Designing a nanobody against a Sporolactobacillus DUF4258 protein

The nanobody covers a patch of this DUF4258 domain-containing protein where strands rich in hydrophobic side chains meet a largely acidic stretch of helix and loop. All structures and binding effects described here are computed, not measured.

Target: MCNFNKDDFVEFMQQGFGIIIDRSLVGEESIILYKDELDDKLISKQQKSKLPDRIIVHIFSYNEKSEWLAGILCDENTNVPLVLICIKDGNQIVEKPISP

Starting nanobody: QVQLVESGGGLVQAGGSLRLSCAASGRTISSFHMGWFRQAPGKEREIVGAISRDDTDTYYADSVRGRVTISRDYAQNTVYLQMNSLKPEDTAVYYCAAIISFFSKPSLDEGRYNYWGQGTQVTVSS

Modelled complex:
């Protein structure tokens, strides 16, 4: 399980965008992907090249006034979060490495 | 929970048209790469067409190219398959399916589709 929980998501949204999150409205899901299965429109080649072959994508959704998605790309074996991708209304607005 | 429900199947004469609907619930269709598949009796299930979540990539199988169109109605959260110039060979159970991970690339591989409808029968008589 990815080491980036709902509290981390709430903090990210509050600190990054000043949004107060209603935790009862936060959706949460995970999928496992090979990195070649990631949408190339959502991640830079530089960040993608650093990923392990298989990853967990841990996804938070929050739909108040805007549609928010945060995808945390995590090492499947260690559960370490590697990259955070934030999408607002279908547009990527953040691509942030978490572990240098 | 995401659910997909097909409708609009039925009996139609060759040369006719039908519009299939795939009503989605649980999540907006703007998050889905969508595919339409069909399975004729005694045959393997095959892709009919696919459309990416942002509508920028479309695919139609050669057997239906020029005769089908996939479209979306965001207000009704529904995806359509318009089929024209129907042939007896188009007789099959038709399924809609979705790849709902926003982070996945689109695919024509049915094994990548996470959610499936129950299917709707289309029968084309000569």
């Amino acid at each position: 399980m990815c080491n980036f929980n709902k509290d981390d998501f709430v903090e990210f949204m509050q600190q990054g965008f000043g949004i107060i999150i209603d935790r009862s409205l936060v959706g949460e899901e995970s999928i496992i992907l090979y990195k070649d299965e990631l949408d190339d429109k959502l991640i830079s080649k530089q960040q993608k090249s650093k990923l392990p072959d298989r990853i967990i994508v841990h996804i938070f959704s929050y739909n108040e006034k805007s549609e928010w998605l945060a995808g945390i790309l995590c090492d499947e074996n260690t559960n370490v979060p590697l990259v955070l991708i934030c999408i607002k209304d279908g547009n990527q607005i953040v691509e942030k490495p978490i572990s240098p | 929970q995401v659910q997909l429900v097909e409708s609009g199947g039925g009996l139609v004469q060759a040369g006719g048209s039908l519009r299939l609907s795939c009503a989605a619930s649980g999540r907006t269709i703007s998050s889905f790469h969508m595919g339409w598949f069909r399975q004729a009796p005694g045959k393997e299930r095959e892709i009919v067409g696919a459309i990416s979540r942002d509508d920028t990539d479309t695919y139609y199988a050669d057997s239906v190219r020029g005769r089908v169109t996939i479209s979306r109605d965001y207000a009704q959260n529904t995806v359509y398959l318009q089929m024209n110039s129907l042939k007896p060979e188009d007789t099959a159970v038709y399924y809609c399916a979705a790849i709902i991970s926003f982070f996945s690339k689109p695919s024509l591989d049915e094994g990548r589709y996470n959610y499936w409808g129950q299917g709707t029968q289309v029968t084309v008589s000569s």

Numbering is sequential along each chain, with no antibody numbering scheme. Every swap is in the nanobody, and each design is compared with the baseline, the best design so far, initially the starting nanobody.

Problem: What do I100V, F102V and R112Y do together in CDR3?

Solution: They are predicted to weaken binding. In the baseline, I100 grazes target E29, F102 rests against target L42, L69, I87 and G90, and R112 forms a salt bridge with target E37. The swaps shrink hydrophobic side chains and remove a charge, but the variant has no reliable pose to show which matters.

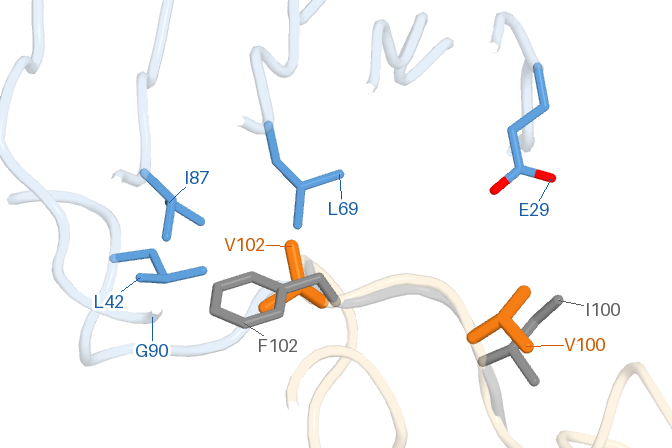
F102V and I100V near target E29, L42, L69 and I87, with old side chains gray, new ones orange and target residues blue. Only one of the repeated predictions is pictured each time, with dashes for its possible hydrogen bonds; the text follows the consensus of the predictions, so the two can differ.

Problem: How does CDR3 respond to I100K with F103Y?

Solution: Predicted binding weakens. F103 lies among target L42, V57, I59, G71, I85 and I87, and its backbone hydrogen-bonds to that of target D39. The swaps add a hydroxyl there and a charge at 100, but the pose is too uncertain to separate their effects.

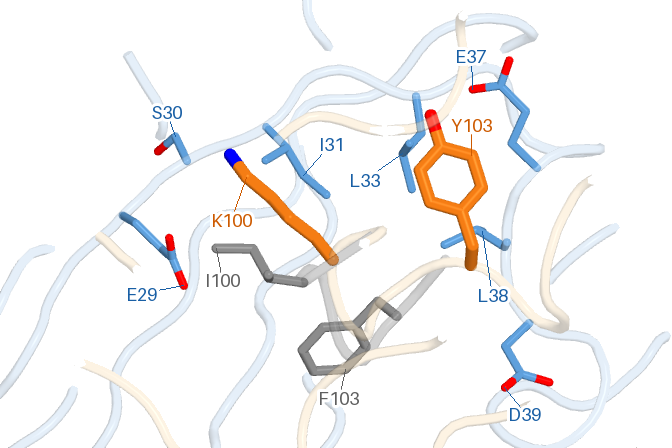
F103Y and I100K, laid onto the earlier pose, near target E29, L33, E37 and D39.

Problem: What about I100R with F102L?

Solution: This pair is predicted to weaken binding. R100 gains a salt bridge with target E29, while L102 keeps target L69 and I87 but loses L42 and G90. A new charge pair evidently does not guarantee a gain, though neither swap is isolated.

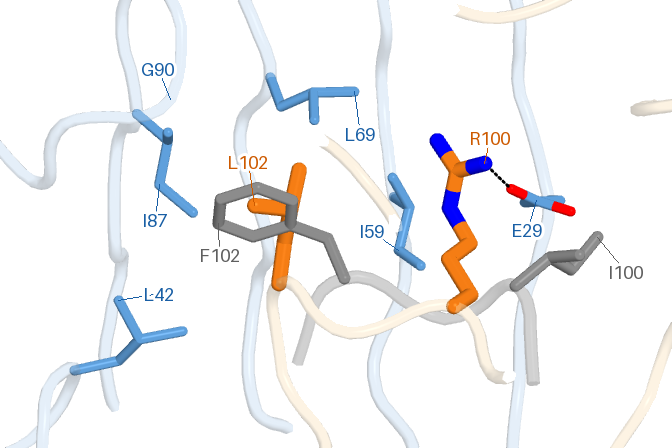
F102L and I100R with target E29, L42, L69 and I87.

Problem: What does K105R do in CDR3?

Solution: Predicted binding stays about the same, and the baseline stands. K105 hydrogen-bonds to the backbone of target D36 and E37, touches L38 and pairs with D40, despite the like charge of target K48 nearby. Arginine keeps the hydrogen bonds but loses the L38 contact, the salt bridge and the closeness to K48, changes that may offset one another.

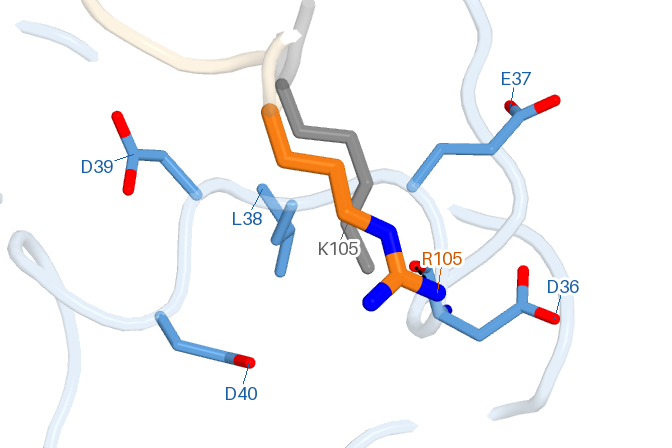
K105R beside target D36, E37, L38 and D40.

Problem: What follows from R27S in CDR1 and D54I in CDR2?

Solution: Weaker binding is predicted. R27 pairs with target E29 and D54 with target K41, and neither replacement carries a charge. That may contribute, but the variant cannot be placed with confidence.

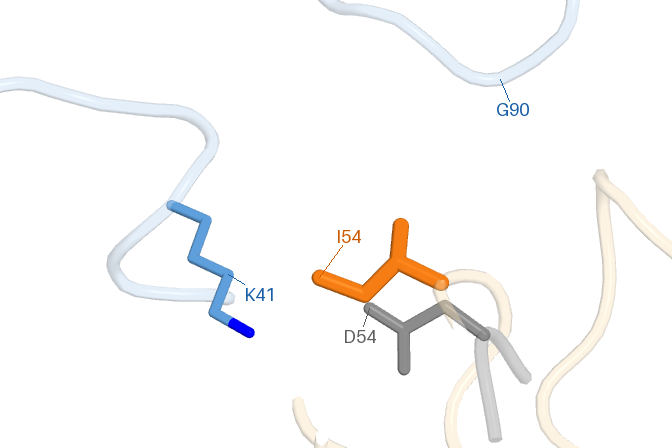
D54I near target K41 and G90.

Problem: How do R53W in CDR2 and I100D and K105R in CDR3 combine?

Solution: They are predicted to weaken binding greatly, and no dependable pose emerges. Tryptophan cannot keep R53's salt bridge with target D39, and aspartate puts a negative charge near target E29. Since K105R alone changes little, suspicion falls on the other swaps.

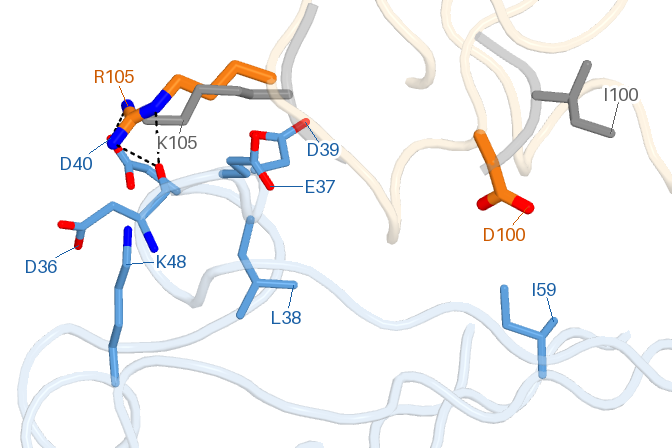
K105R and I100D near target D36, E37, D39 and D40.

Problem: What happens with S30H in CDR1 plus S101F and K105E in CDR3?

Solution: Predicted binding falls sharply. Nanobody S30 only brushes target E67, and S101 brushes target I31 and I59. Bulkier replacements might crowd these spots, and E105 might repel target D40, but the uncertain pose leaves both ideas open.

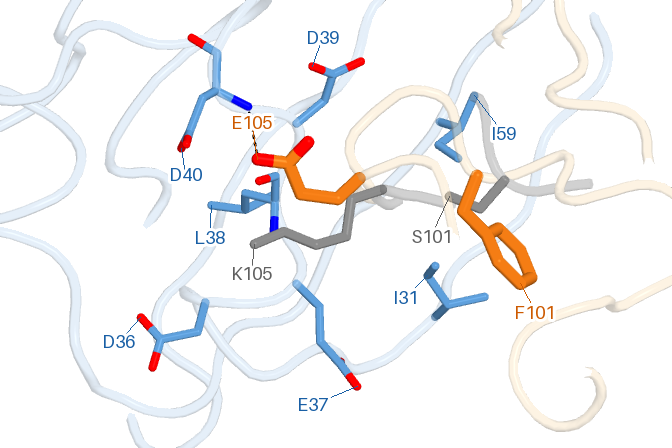
K105E and S101F near target I31, E37, D40 and I59.

Problem: What does K105Y do alone?

Solution: It is predicted to weaken binding. The new contacts cannot be trusted, but an uncharged ring plausibly suits the acidic stretch from target D36 to D40 less well than a flexible, positive side chain.

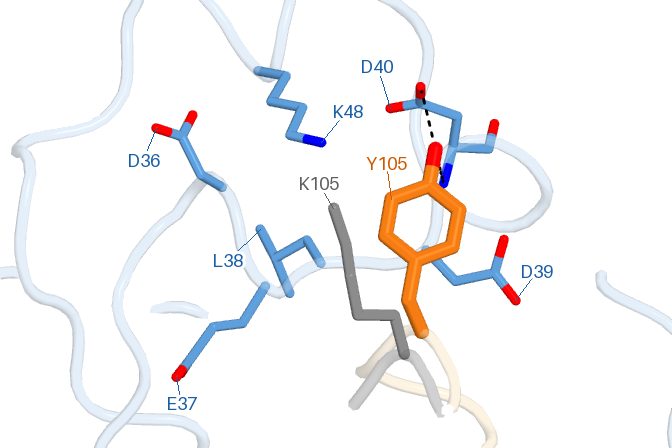
K105Y beside target D36, E37, D40 and K48.

Problem: How does D54Y in CDR2 fare with S104Y and R112I in CDR3?

Solution: Binding is predicted to change little, so none is kept. Y54 trades its salt bridge for contact with target K41 and a hydrogen bond to D39. Y104 lies against target I31, L33 and E37, which serine only skims, while I112 loses target E37. Nanobody R27 and R53 also lose their salt bridges, but D57 pairs with target K41 and R53 bonds to the backbone of target G90. Gains and losses seem to cancel.

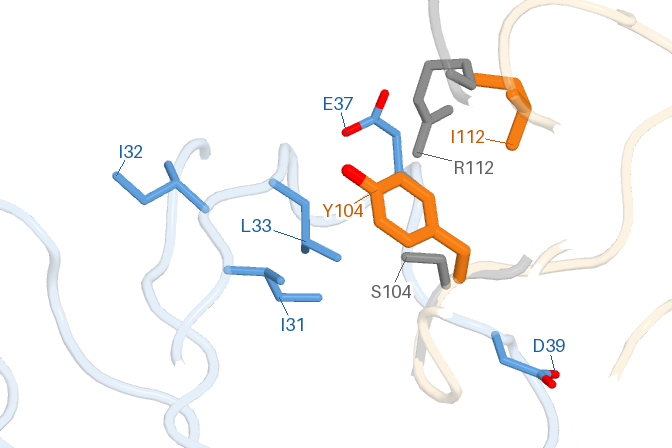
S104Y and R112I with target I31, L33 and E37.

Problem: What is the effect of K105D?

Solution: The swap is predicted to weaken binding. Where lysine pairs with target D40, aspartate offers a short, negative side chain. Repulsion is a reasonable inference, although no firm pose supports it.

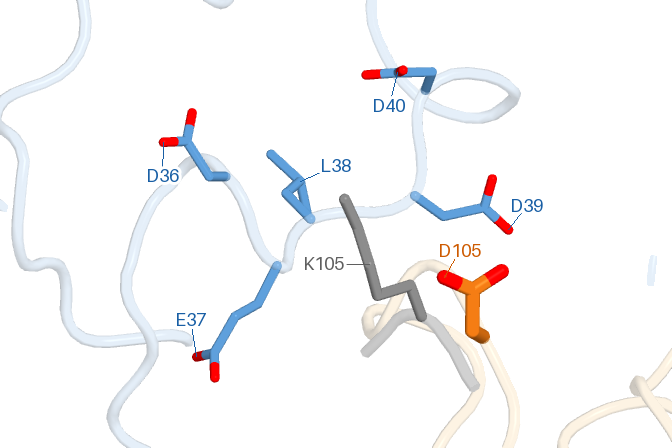
K105D beside target D36, E37 and D40.

Problem: What comes of R27K in CDR1 with F102I in CDR3?

Solution: Predicted binding is essentially level, leaving the baseline in place. K27 preserves the salt bridge with target E29. I102 retains only target L69 and I87, and K105 loses its pairing with target D40. Position 102 apparently does not need an aromatic ring.

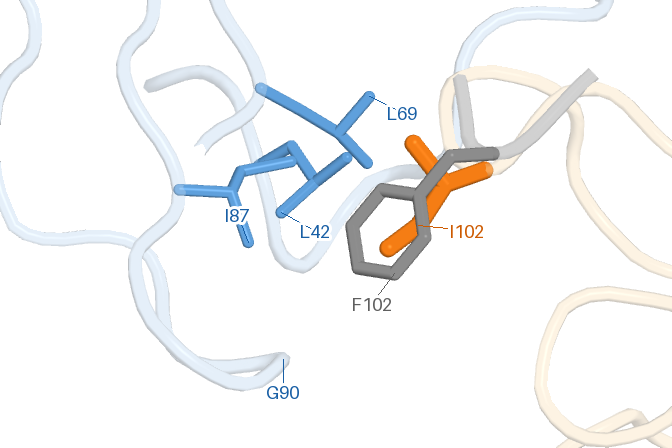
F102I with target L42, L69, I87 and G90.

Problem: What do R53N in CDR2 and N114Q in CDR3 do?

Solution: Together they are predicted to weaken binding. N114 has no lasting target contact, whereas R53 reaches target D39. The shorter, neutral residue at 53 is the likelier cause, but the variant's placement is unresolved.

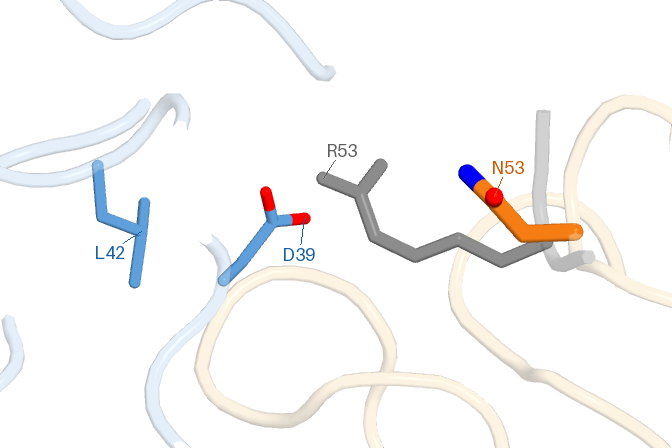
R53N near target D39 and L42.

Problem: What results from D55G in CDR2 with I100L and P106F in CDR3?

Solution: The combination is predicted to strengthen binding and becomes the baseline. None of the new residues holds a steady contact, and position 100 loses its faint touch on target E29. Nanobody D57 gains a salt bridge with target K41. Altered loop shape might be responsible, since adding glycine and removing proline both loosen a backbone, but direct contacts explain little.

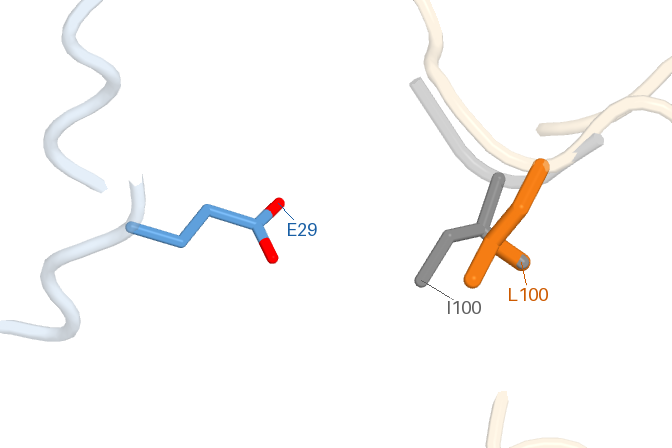
I100L near target E29.

Problem: On this baseline, what do L100K and F102P do in CDR3?

Solution: Predicted binding strengthens, and both are carried forward. Unlike leucine, K100 engages the target, lying along L33, hydrogen-bonding to the backbone of I32 and pairing with E37. P102 keeps only target L69, though proline may stiffen the loop. The pose shifts, so that nanobody S30 and S31 hydrogen-bond to target E67 and R53 meets target L42. Neither swap can take sole credit.

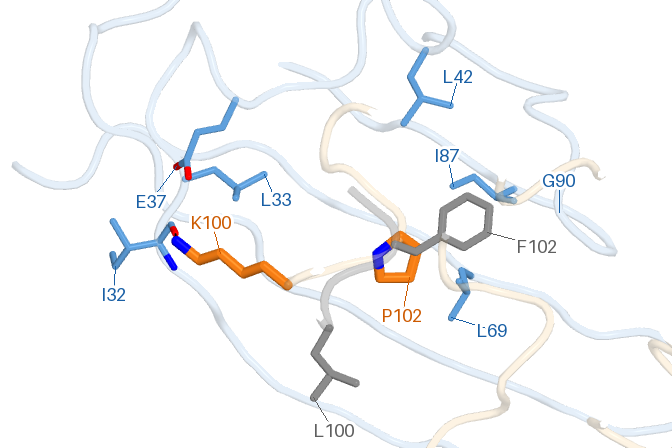
F102P and L100K with target I32, L33, E37 and L69.

Problem: What does F103Y do on its own here?

Solution: It is predicted to strengthen binding and joins the baseline. Tyrosine keeps phenylalanine's hydrophobic contacts and backbone bond to target D39, and adds hydrogen bonds to the backbone of target G71 and I85, presumably through its hydroxyl. Nanobody S101 also settles against target I31. K100 and Y103 fare worse together in the starting nanobody, so their value seems to depend on the accompanying swaps at 55, 102 and 106.

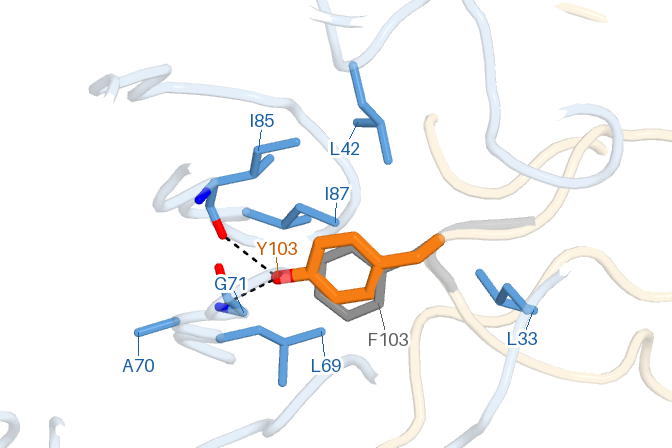
F103Y among target L42, L69, G71, I85 and I87.

Problem: What does K105I do to this baseline?

Solution: A large loss of binding is predicted. Isoleucine keeps none of lysine's contacts along target D36 to D40, and the pose moves. Nanobody S30 and S31 lose bonds to target E67, and R53 leaves target L42. New links from nanobody R27 to target E67, and from H33 and P102 to target D39, apparently cannot compensate. Lysine seems to help anchor the loop.

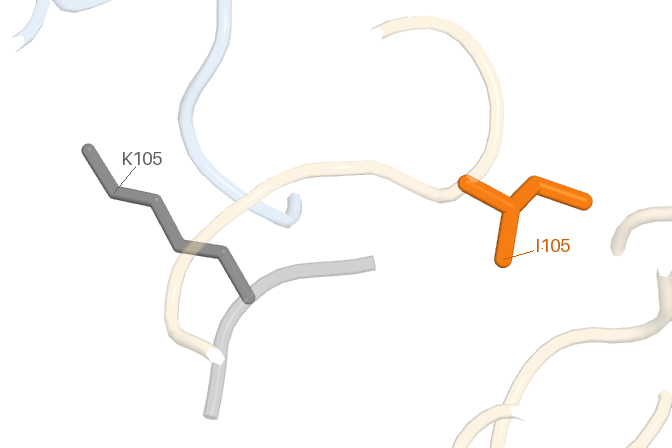
K105I, with the old nanobody laid onto the new pose and no target residue close enough to draw.

The best design carries D55G, I100K, F102P, F103Y and P106F. It has a confidently modelled interface and is predicted to bind far more strongly than the starting nanobody.

Final nanobody: QVQLVESGGGLVQAGGSLRLSCAASGRTISSFHMGWFRQAPGKEREIVGAISRDGTDTYYADSVRGRVTISRDYAQNTVYLQMNSLKPEDTAVYYCAAIKSPYSKFSLDEGRYNYWGQGTQVTVSS

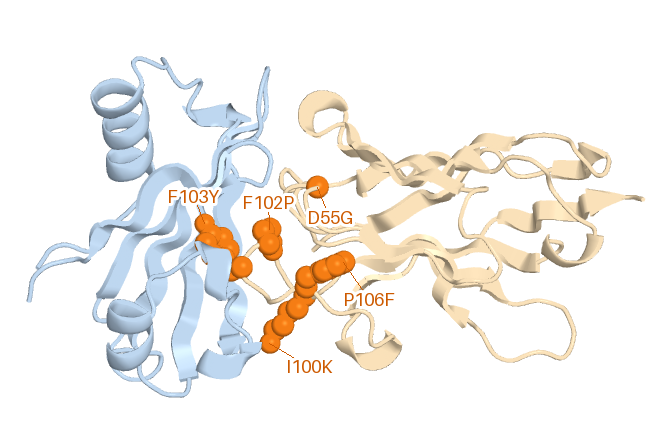
The final complex, with the target pale blue, the nanobody pale orange and side chains that differ from the start as orange spheres.

The predictions favor a CDR3 that fills the target's hydrophobic site and sets positive charges against its acidic edge. In the final loop, tyrosine suits 103, fitting among target L42, V57, I59 and I87 while bonding to the backbone of G71 and I85. Position 105 favors lysine or arginine beside target D36 to D40. Lysine at 100 works together with proline at 102, joining R112 at target E37.

Around this core, the modelled interface uses nanobody R53 against target D39 and D54 against target K41, with small polar CDR1 residues T28, S30 and S31 bonding to target S61, N63 and E67. The predictions argue against acidic, aromatic or branched hydrophobic residues at 105 and, less firmly, against replacing R53. They also caution against assuming that a swap behaves the same way in every loop context.